Side-chain chemistry at an antibody interface with a thiamine-binding domain protein

How does an antibody hold a surface where charged side chains, which favor water, lie among small residues that offer little to grip? That is the problem posed by this site, mostly helix and loop, on a thiamine-binding protein domain-containing protein. Every structure and effect described here is computed, and none comes from a binding measurement.

The target sequence is: MANALLSIQILPTTPGGESVIPYVDRAIEIIKASGVPYRVAPLETTMEGELSNLLAIVQEMNDAMTAKGCPSVISQIKVYYNPSSGASMGRLLEKYPDGQ

The starting antibody Fv is: VH: EVQLVQSGAEVKKPGSSVKVSCKASGGSSTGYLSSWVRQAPGQGLEWMGGIIARSGTPNYAQKFQGRVTITADESTSTAYMELSSLRSEDTAVYYCARLDLVPPDLQRWSWGQGTLVTVSS VL: NFMLTQPHSVSESPGKTVTISCTRSSGGIGNFFVYWYQQRPGSAPTTVIYRDSERPSGVPDRFSGSIDSSSNSASLTISGLKTEDEADYYCQSLDDSKSARVFGGGTKLTVL

Numbering runs sequentially along each chain. Antibody residues are marked VH or VL, and all others belong to the target. Each step alters the template, the best design so far, and is compared with it.

We begin with VL Phe33Tyr, in CDR-L1, which is predicted to bind far worse. The phenylalanine rests against target Lys32 and Ala33, whereas the variant cannot be placed reliably. Tyrosine adds only a hydroxyl, so this spot may lack room or a partner for one.

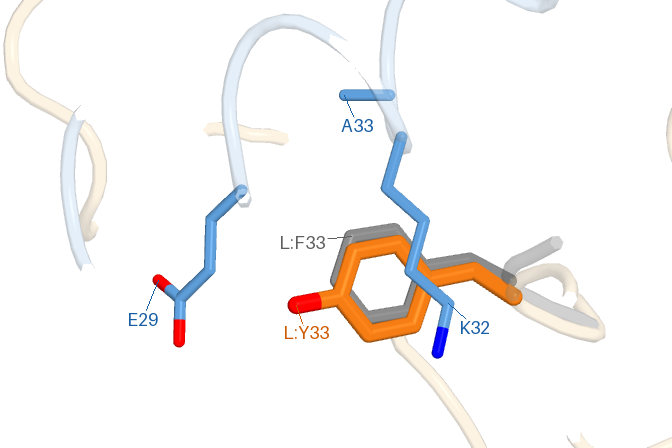
VL Phe33Tyr is overlaid on the template's pose near target Glu29, Lys32 and Ala33, with the old side chain gray, the new one orange and the target blue. Only one of the repeated predictions is pictured each time, with dashes for its possible hydrogen bonds; the discussion ignores those that don't recur across predictions.

VH Leu99Trp, in CDR-H3, is predicted to impair binding severely. Leucine only grazes target Ala33, and tryptophan yields no dependable model of the complex. A light contact need not mean there is space for a large ring.

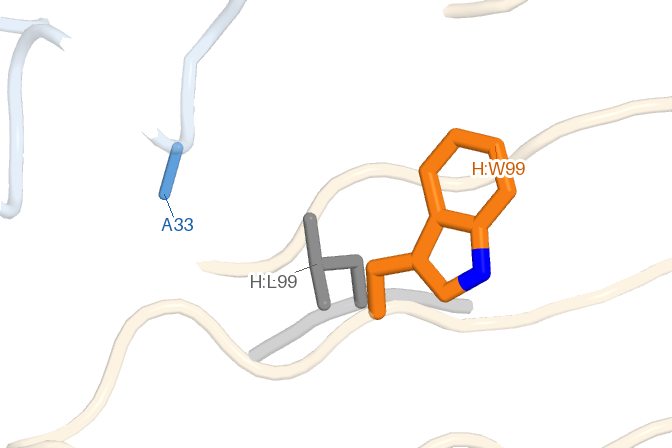
VH Leu99Trp is overlaid on the template's pose beside target Ala33.

With VL Asp96Leu, in CDR-L3, predicted affinity decreases sharply. The aspartate makes only glancing contact with target Pro37, and the variant's placement is uncertain. That contact does not explain so large a cost for trading a charge for a hydrocarbon.

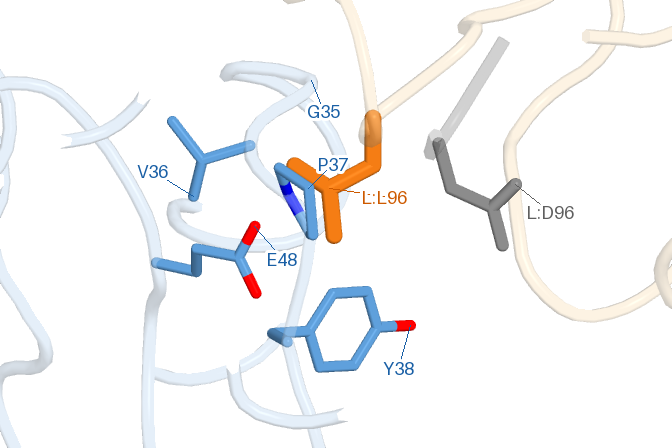
VL Asp96Leu is overlaid on the template's pose near target Pro37, Tyr38 and Glu48.

The next step pairs VH Ile52Val, in CDR-H2, with VL Phe33Asn, and is predicted to be strongly deleterious. In the template, the isoleucine packs against target Asn53 and Ile57, while the phenylalanine covers Lys32 and Ala33. Both changes remove nonpolar surface, but no reliable structure emerges, and we cannot divide the blame.

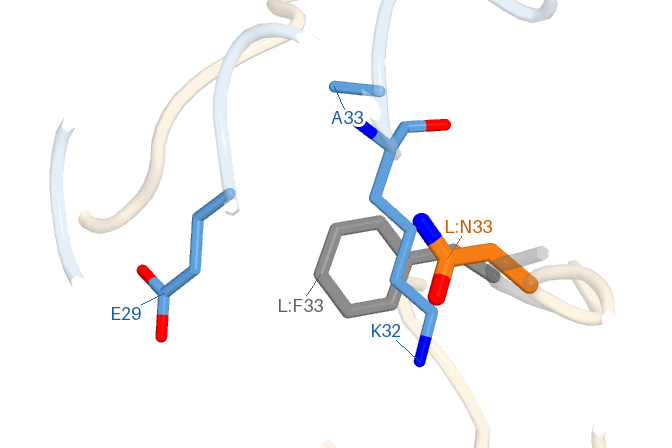
VL Phe33Asn is overlaid on the template's pose near target Glu29, Lys32 and Ala33.

Combining VL Phe33Met with VL Arg101Ala gives a design predicted to bind much more weakly. A flexible chain replaces the ring on target Lys32 and Ala33, and CDR-L3 loses the side chain that hydrogen-bonds to the backbone of Ser34. Either loss could matter, and the new contacts are uncertain.

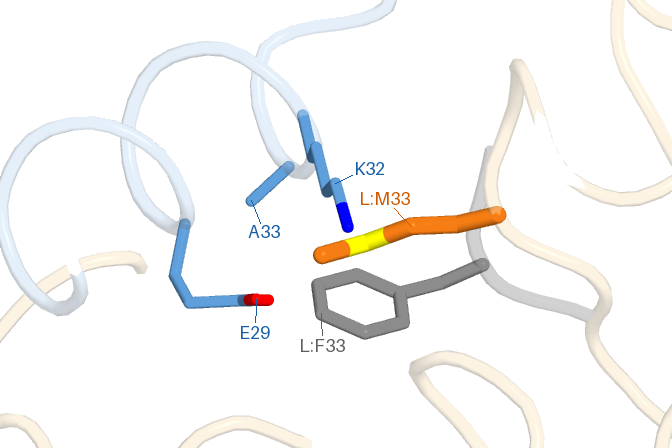
VL Phe33Met is shown with target Glu29, Lys32 and Ala33.

VH Thr30Ser together with VL Phe32Tyr is predicted to be about neutral. Serine in CDR-H1 brushes target Glu60, as threonine does. Tyrosine keeps the ring's packing on Gly35 and Tyr38 and trades packing on Val36 for a hydrogen bond to its backbone, while VL Phe33 gains contact with Glu29. A new hydrogen bond may only repay the cost of displacing water. The template stays.

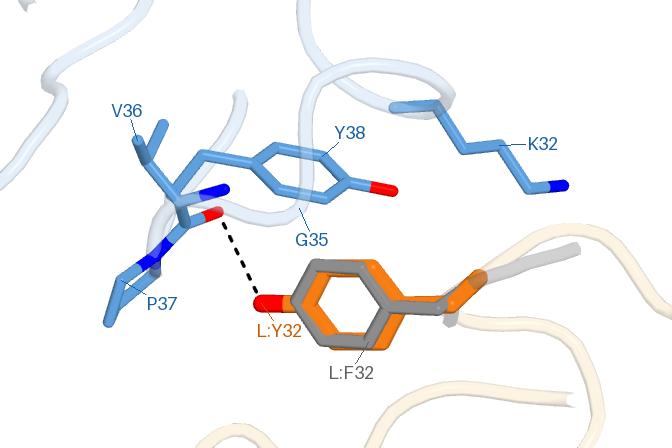
VL Phe32Tyr is shown with target Gly35, Val36 and Tyr38.

VL Leu94Ser, in CDR-L3, is predicted to improve binding. Leucine presses on target Gly35, whereas the smaller serine scarcely reaches it, and VL Phe33 again picks up Glu29. That contact also appears in the neutral step, so it is a doubtful explanation. Perhaps serine relieves crowding against the target's loop. This variant becomes the template.

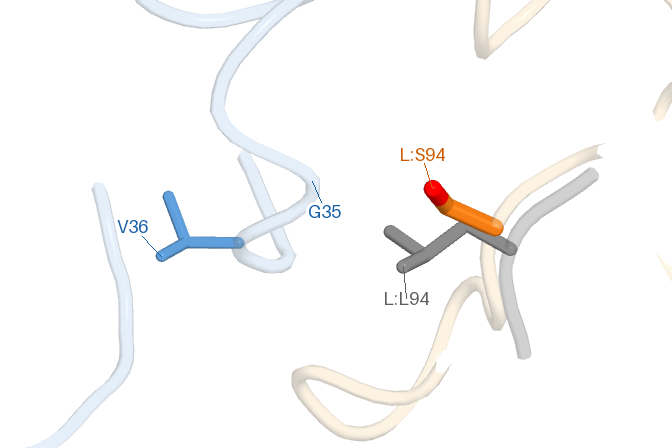
VL Leu94Ser is shown with target Gly35 and Val36.

Now take VH Gly31Asp with VH Leu101Ile, for which predicted affinity decreases greatly. The CDR-H1 glycine lightly touches target Glu60, and the CDR-H3 leucine packs against it. Aspartate could repel that glutamate, or isoleucine's branch near the backbone could disturb the packing. With no trustworthy model of the pair, both remain guesses.

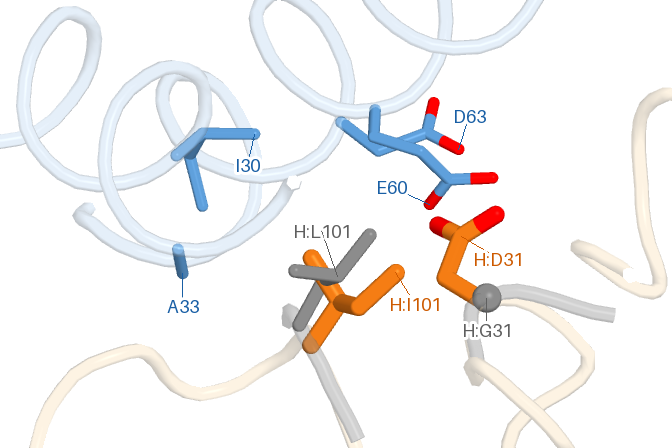
VH Gly31Asp and VH Leu101Ile are overlaid on the template's pose near target Ile30, Ala33, Glu60 and Asp63.

VL Phe32Arg is predicted to bind far more weakly. The ring lies against target Gly35, Val36 and Tyr38, and the arginine variant finds no well-defined position. Since tyrosine is tolerated here in a paired change, this patch seems to suit an aromatic face better than a flexible cation.

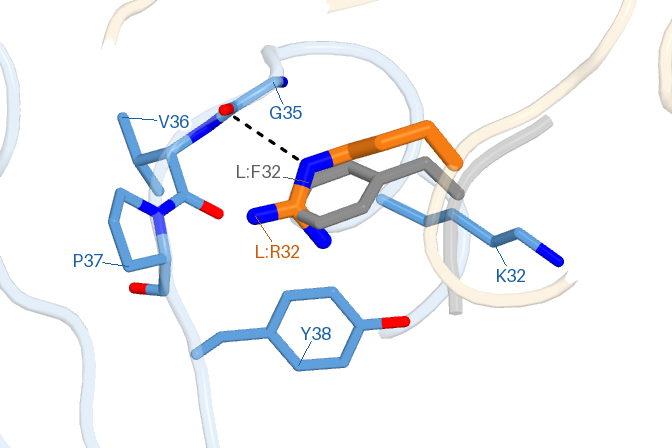
VL Phe32Arg is shown with target Lys32, Gly35, Val36 and Tyr38.

VH Arg54His joins VL Phe33Tyr in a step predicted to be highly deleterious. The CDR-H2 arginine packs on target Ala56 and Gln59 and forms salt bridges with Glu60 and Asp63, which a shorter, mostly neutral histidine would struggle to reproduce. However, the variant's contacts are unresolved, and the tyrosine is already very costly alone, so the histidine's effect is unknown.

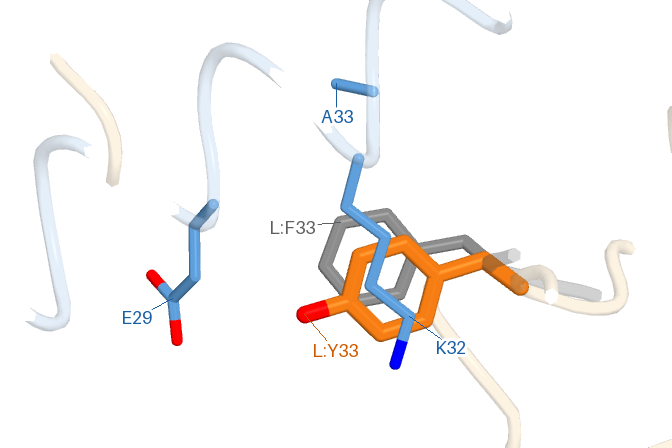
VL Phe33Tyr is overlaid on the template's pose near target Glu29, Lys32 and Ala33.

VH Ser55Thr, also in CDR-H2, is predicted to bind much worse. Serine nestles against target Ser52 and Asn53 and hydrogen-bonds to the latter. Threonine loses that bond and only skims Ser52 and Ala56, while VH Arg54 loses its packing on Ala56. The extra methyl group may push this closely fitted loop away from the helix.

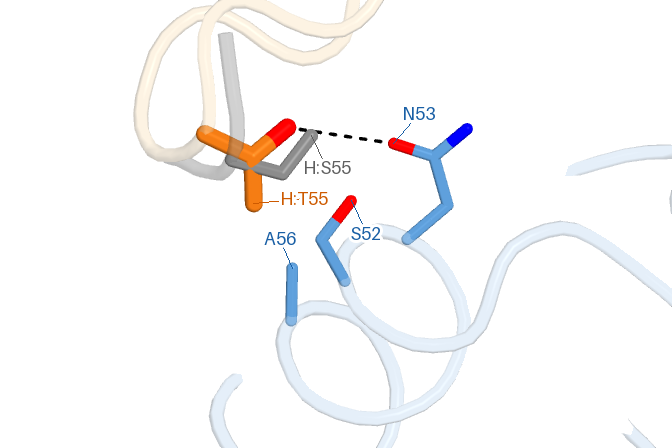
VH Ser55Thr is shown with target Ser52, Asn53 and Ala56.

In CDR-H1, VH Leu33Tyr is predicted to impair binding greatly. Leucine sits against target Ser34, and no convincing arrangement is found with tyrosine. The longer, rigid side chain may not fit there.

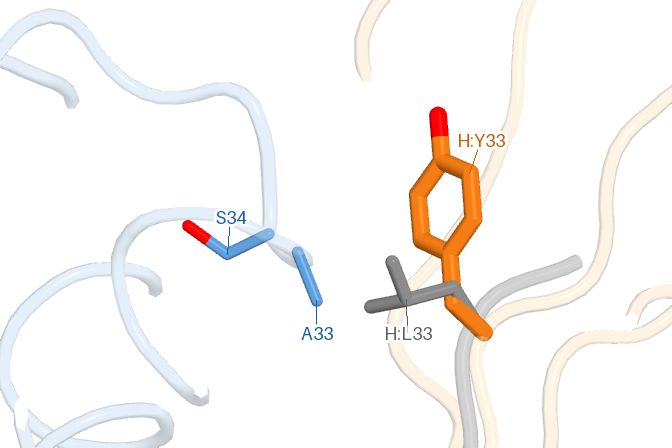
VH Leu33Tyr is overlaid on the template's pose beside target Ala33 and Ser34.

When VH Ile52Phe accompanies VL Asp96Glu, predicted affinity decreases steeply. One change enlarges the side chain on target Asn53 and Ile57, and the other lengthens the acid near Pro37. Crowding is plausible, but the complex is too uncertain to show it, and neither change is tested alone.

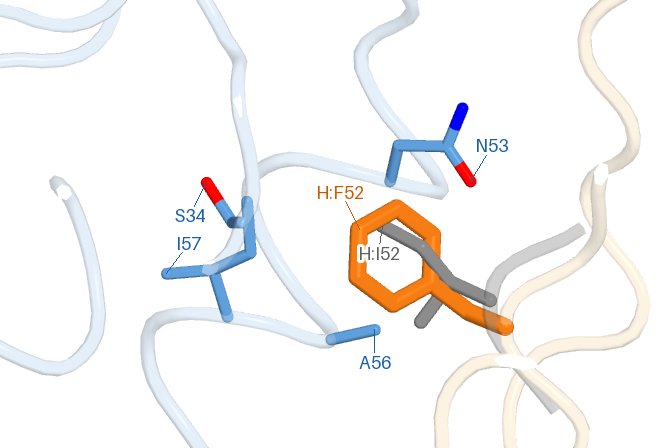
VH Ile52Phe is overlaid on the template's pose near target Ser34, Asn53, Ala56 and Ile57.

VH Gln107Asp, in CDR-H3, is predicted to bind more tightly. Glutamine has only faint contact with target Glu29, Ile30 and Ala33, whereas aspartate forms a salt bridge with Arg26. The backbones of VH Leu101 and VH Val102 also gain hydrogen bonds to Arg26, and VH Leu101 gains packing on Ala33. The carboxylate may hold the arginine where the loop can engage it, apparently outweighing its own closeness to the negative Glu29. We carry this change forward.

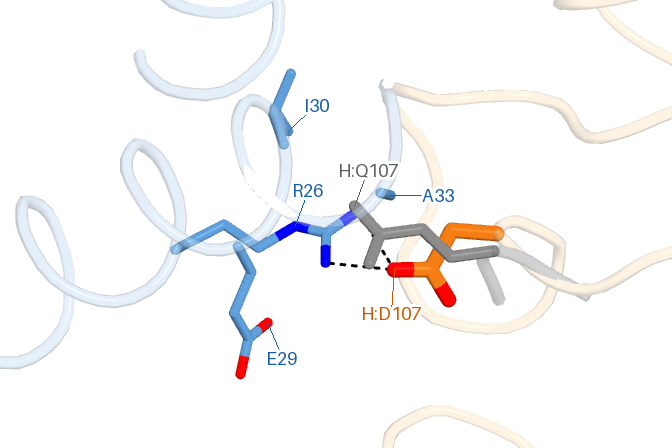
VH Gln107Asp is shown with target Arg26, Glu29, Ile30 and Ala33.

VH Leu33Ile with VL Lys98Ser is predicted to be beneficial. Isoleucine packs on target Ser34 as leucine does, and the CDR-L3 serine, like the lysine, only brushes Gly35 and Pro37. These unchanged contacts do not explain the gain, which could come from altered branching, the removed charge or both. Both changes enter the template.

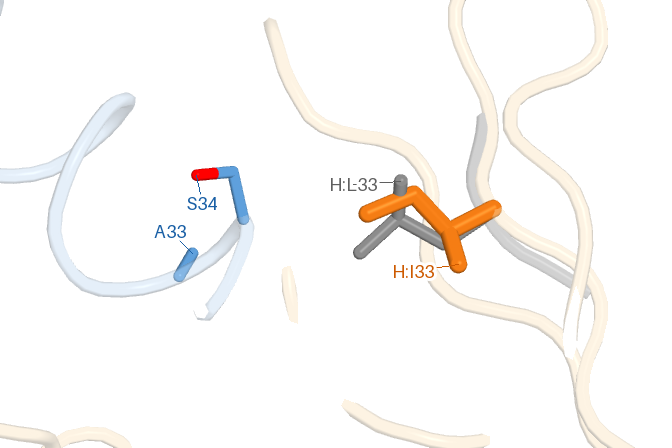
VH Leu33Ile is shown with target Ala33 and Ser34.

VH Val102Pro, in CDR-H3, is predicted to bind worse. Valine packs against target Glu60, Asp63 and Ala64, with a backbone hydrogen bond to Arg26. Proline keeps only marginal contact with Arg26 and Glu60, and packing on Ala33 passes from VH Leu101 to VH Leu99. Its ring restricts the backbone and probably reshapes the loop.

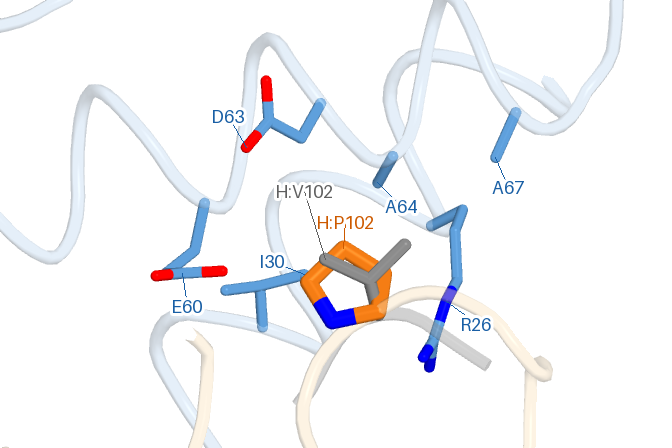
VH Val102Pro is shown with target Arg26, Glu60, Asp63 and Ala64.

For VH Leu99Tyr with VL Asp95Tyr, predicted affinity decreases by a large margin. The VH tyrosine turns a slight touch on target Ala33 into real packing, and the VL tyrosine grazes Gly35 as the aspartate does. VL Arg51 gains a salt bridge with Glu29, and VH Asp107 no longer sits close to that acid, though VH Leu101 loses its packing on Ile30. These mostly favorable shifts do not account for the result, and neither change is kept.

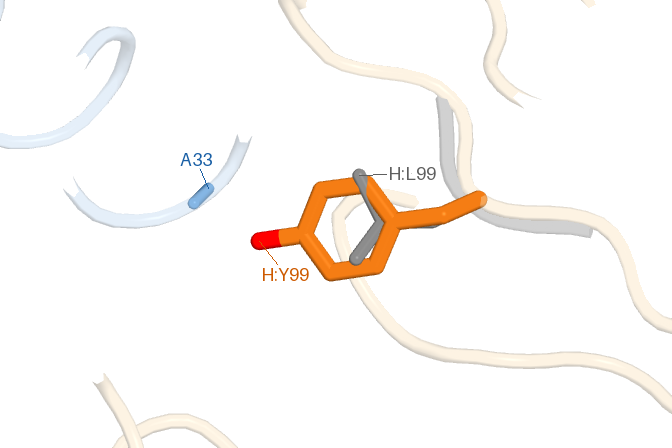
VH Leu99Tyr is shown with target Ala33.

The best design overall carries VL Leu94Ser, VH Gln107Asp, VH Leu33Ile and VL Lys98Ser, and is predicted to bind far better than the start, with a confidently modelled interface. Its sequence is: VH: EVQLVQSGAEVKKPGSSVKVSCKASGGSSTGYISSWVRQAPGQGLEWMGGIIARSGTPNYAQKFQGRVTITADESTSTAYMELSSLRSEDTAVYYCARLDLVPPDLDRWSWGQGTLVTVSS VL: NFMLTQPHSVSESPGKTVTISCTRSSGGIGNFFVYWYQQRPGSAPTTVIYRDSERPSGVPDRFSGSIDSSSNSASLTISGLKTEDEADYYCQSSDDSSSARVFGGGTKLTVL

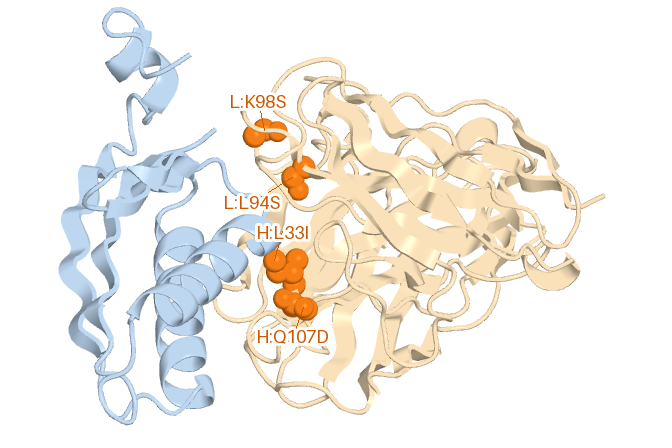
The whole final complex shows the target in pale blue and the antibody in pale orange, with side chains that differ from the start as orange spheres.

What, then, does this target want? The predictions favor an acid at VH 107 facing target Arg26, supported by the backbones of VH Leu101 and VH Val102, whose side chains pack on the helices. In CDR-H2 they favor a small hydrogen-bonding serine at VH 55. The best design also keeps VH Ile52 on target Asn53 and Ile57, and VH Arg54 opposite Glu60 and Asp63, though neither is varied alone.

Along target Lys32 to Tyr38, the predictions favor an aromatic ring at VL 32, phenylalanine at VL 33, an aliphatic side chain at VH 33 and a small serine at VL 94, with VL Arg101 retained to bond to the target's backbone. They argue against large rings at VH 33 and VH 99, proline at VH 102, arginine at VL 32 and leucine at VL 96. Even an extra hydroxyl at VL 33 or an extra methyl at VH 55 is predicted to be very costly.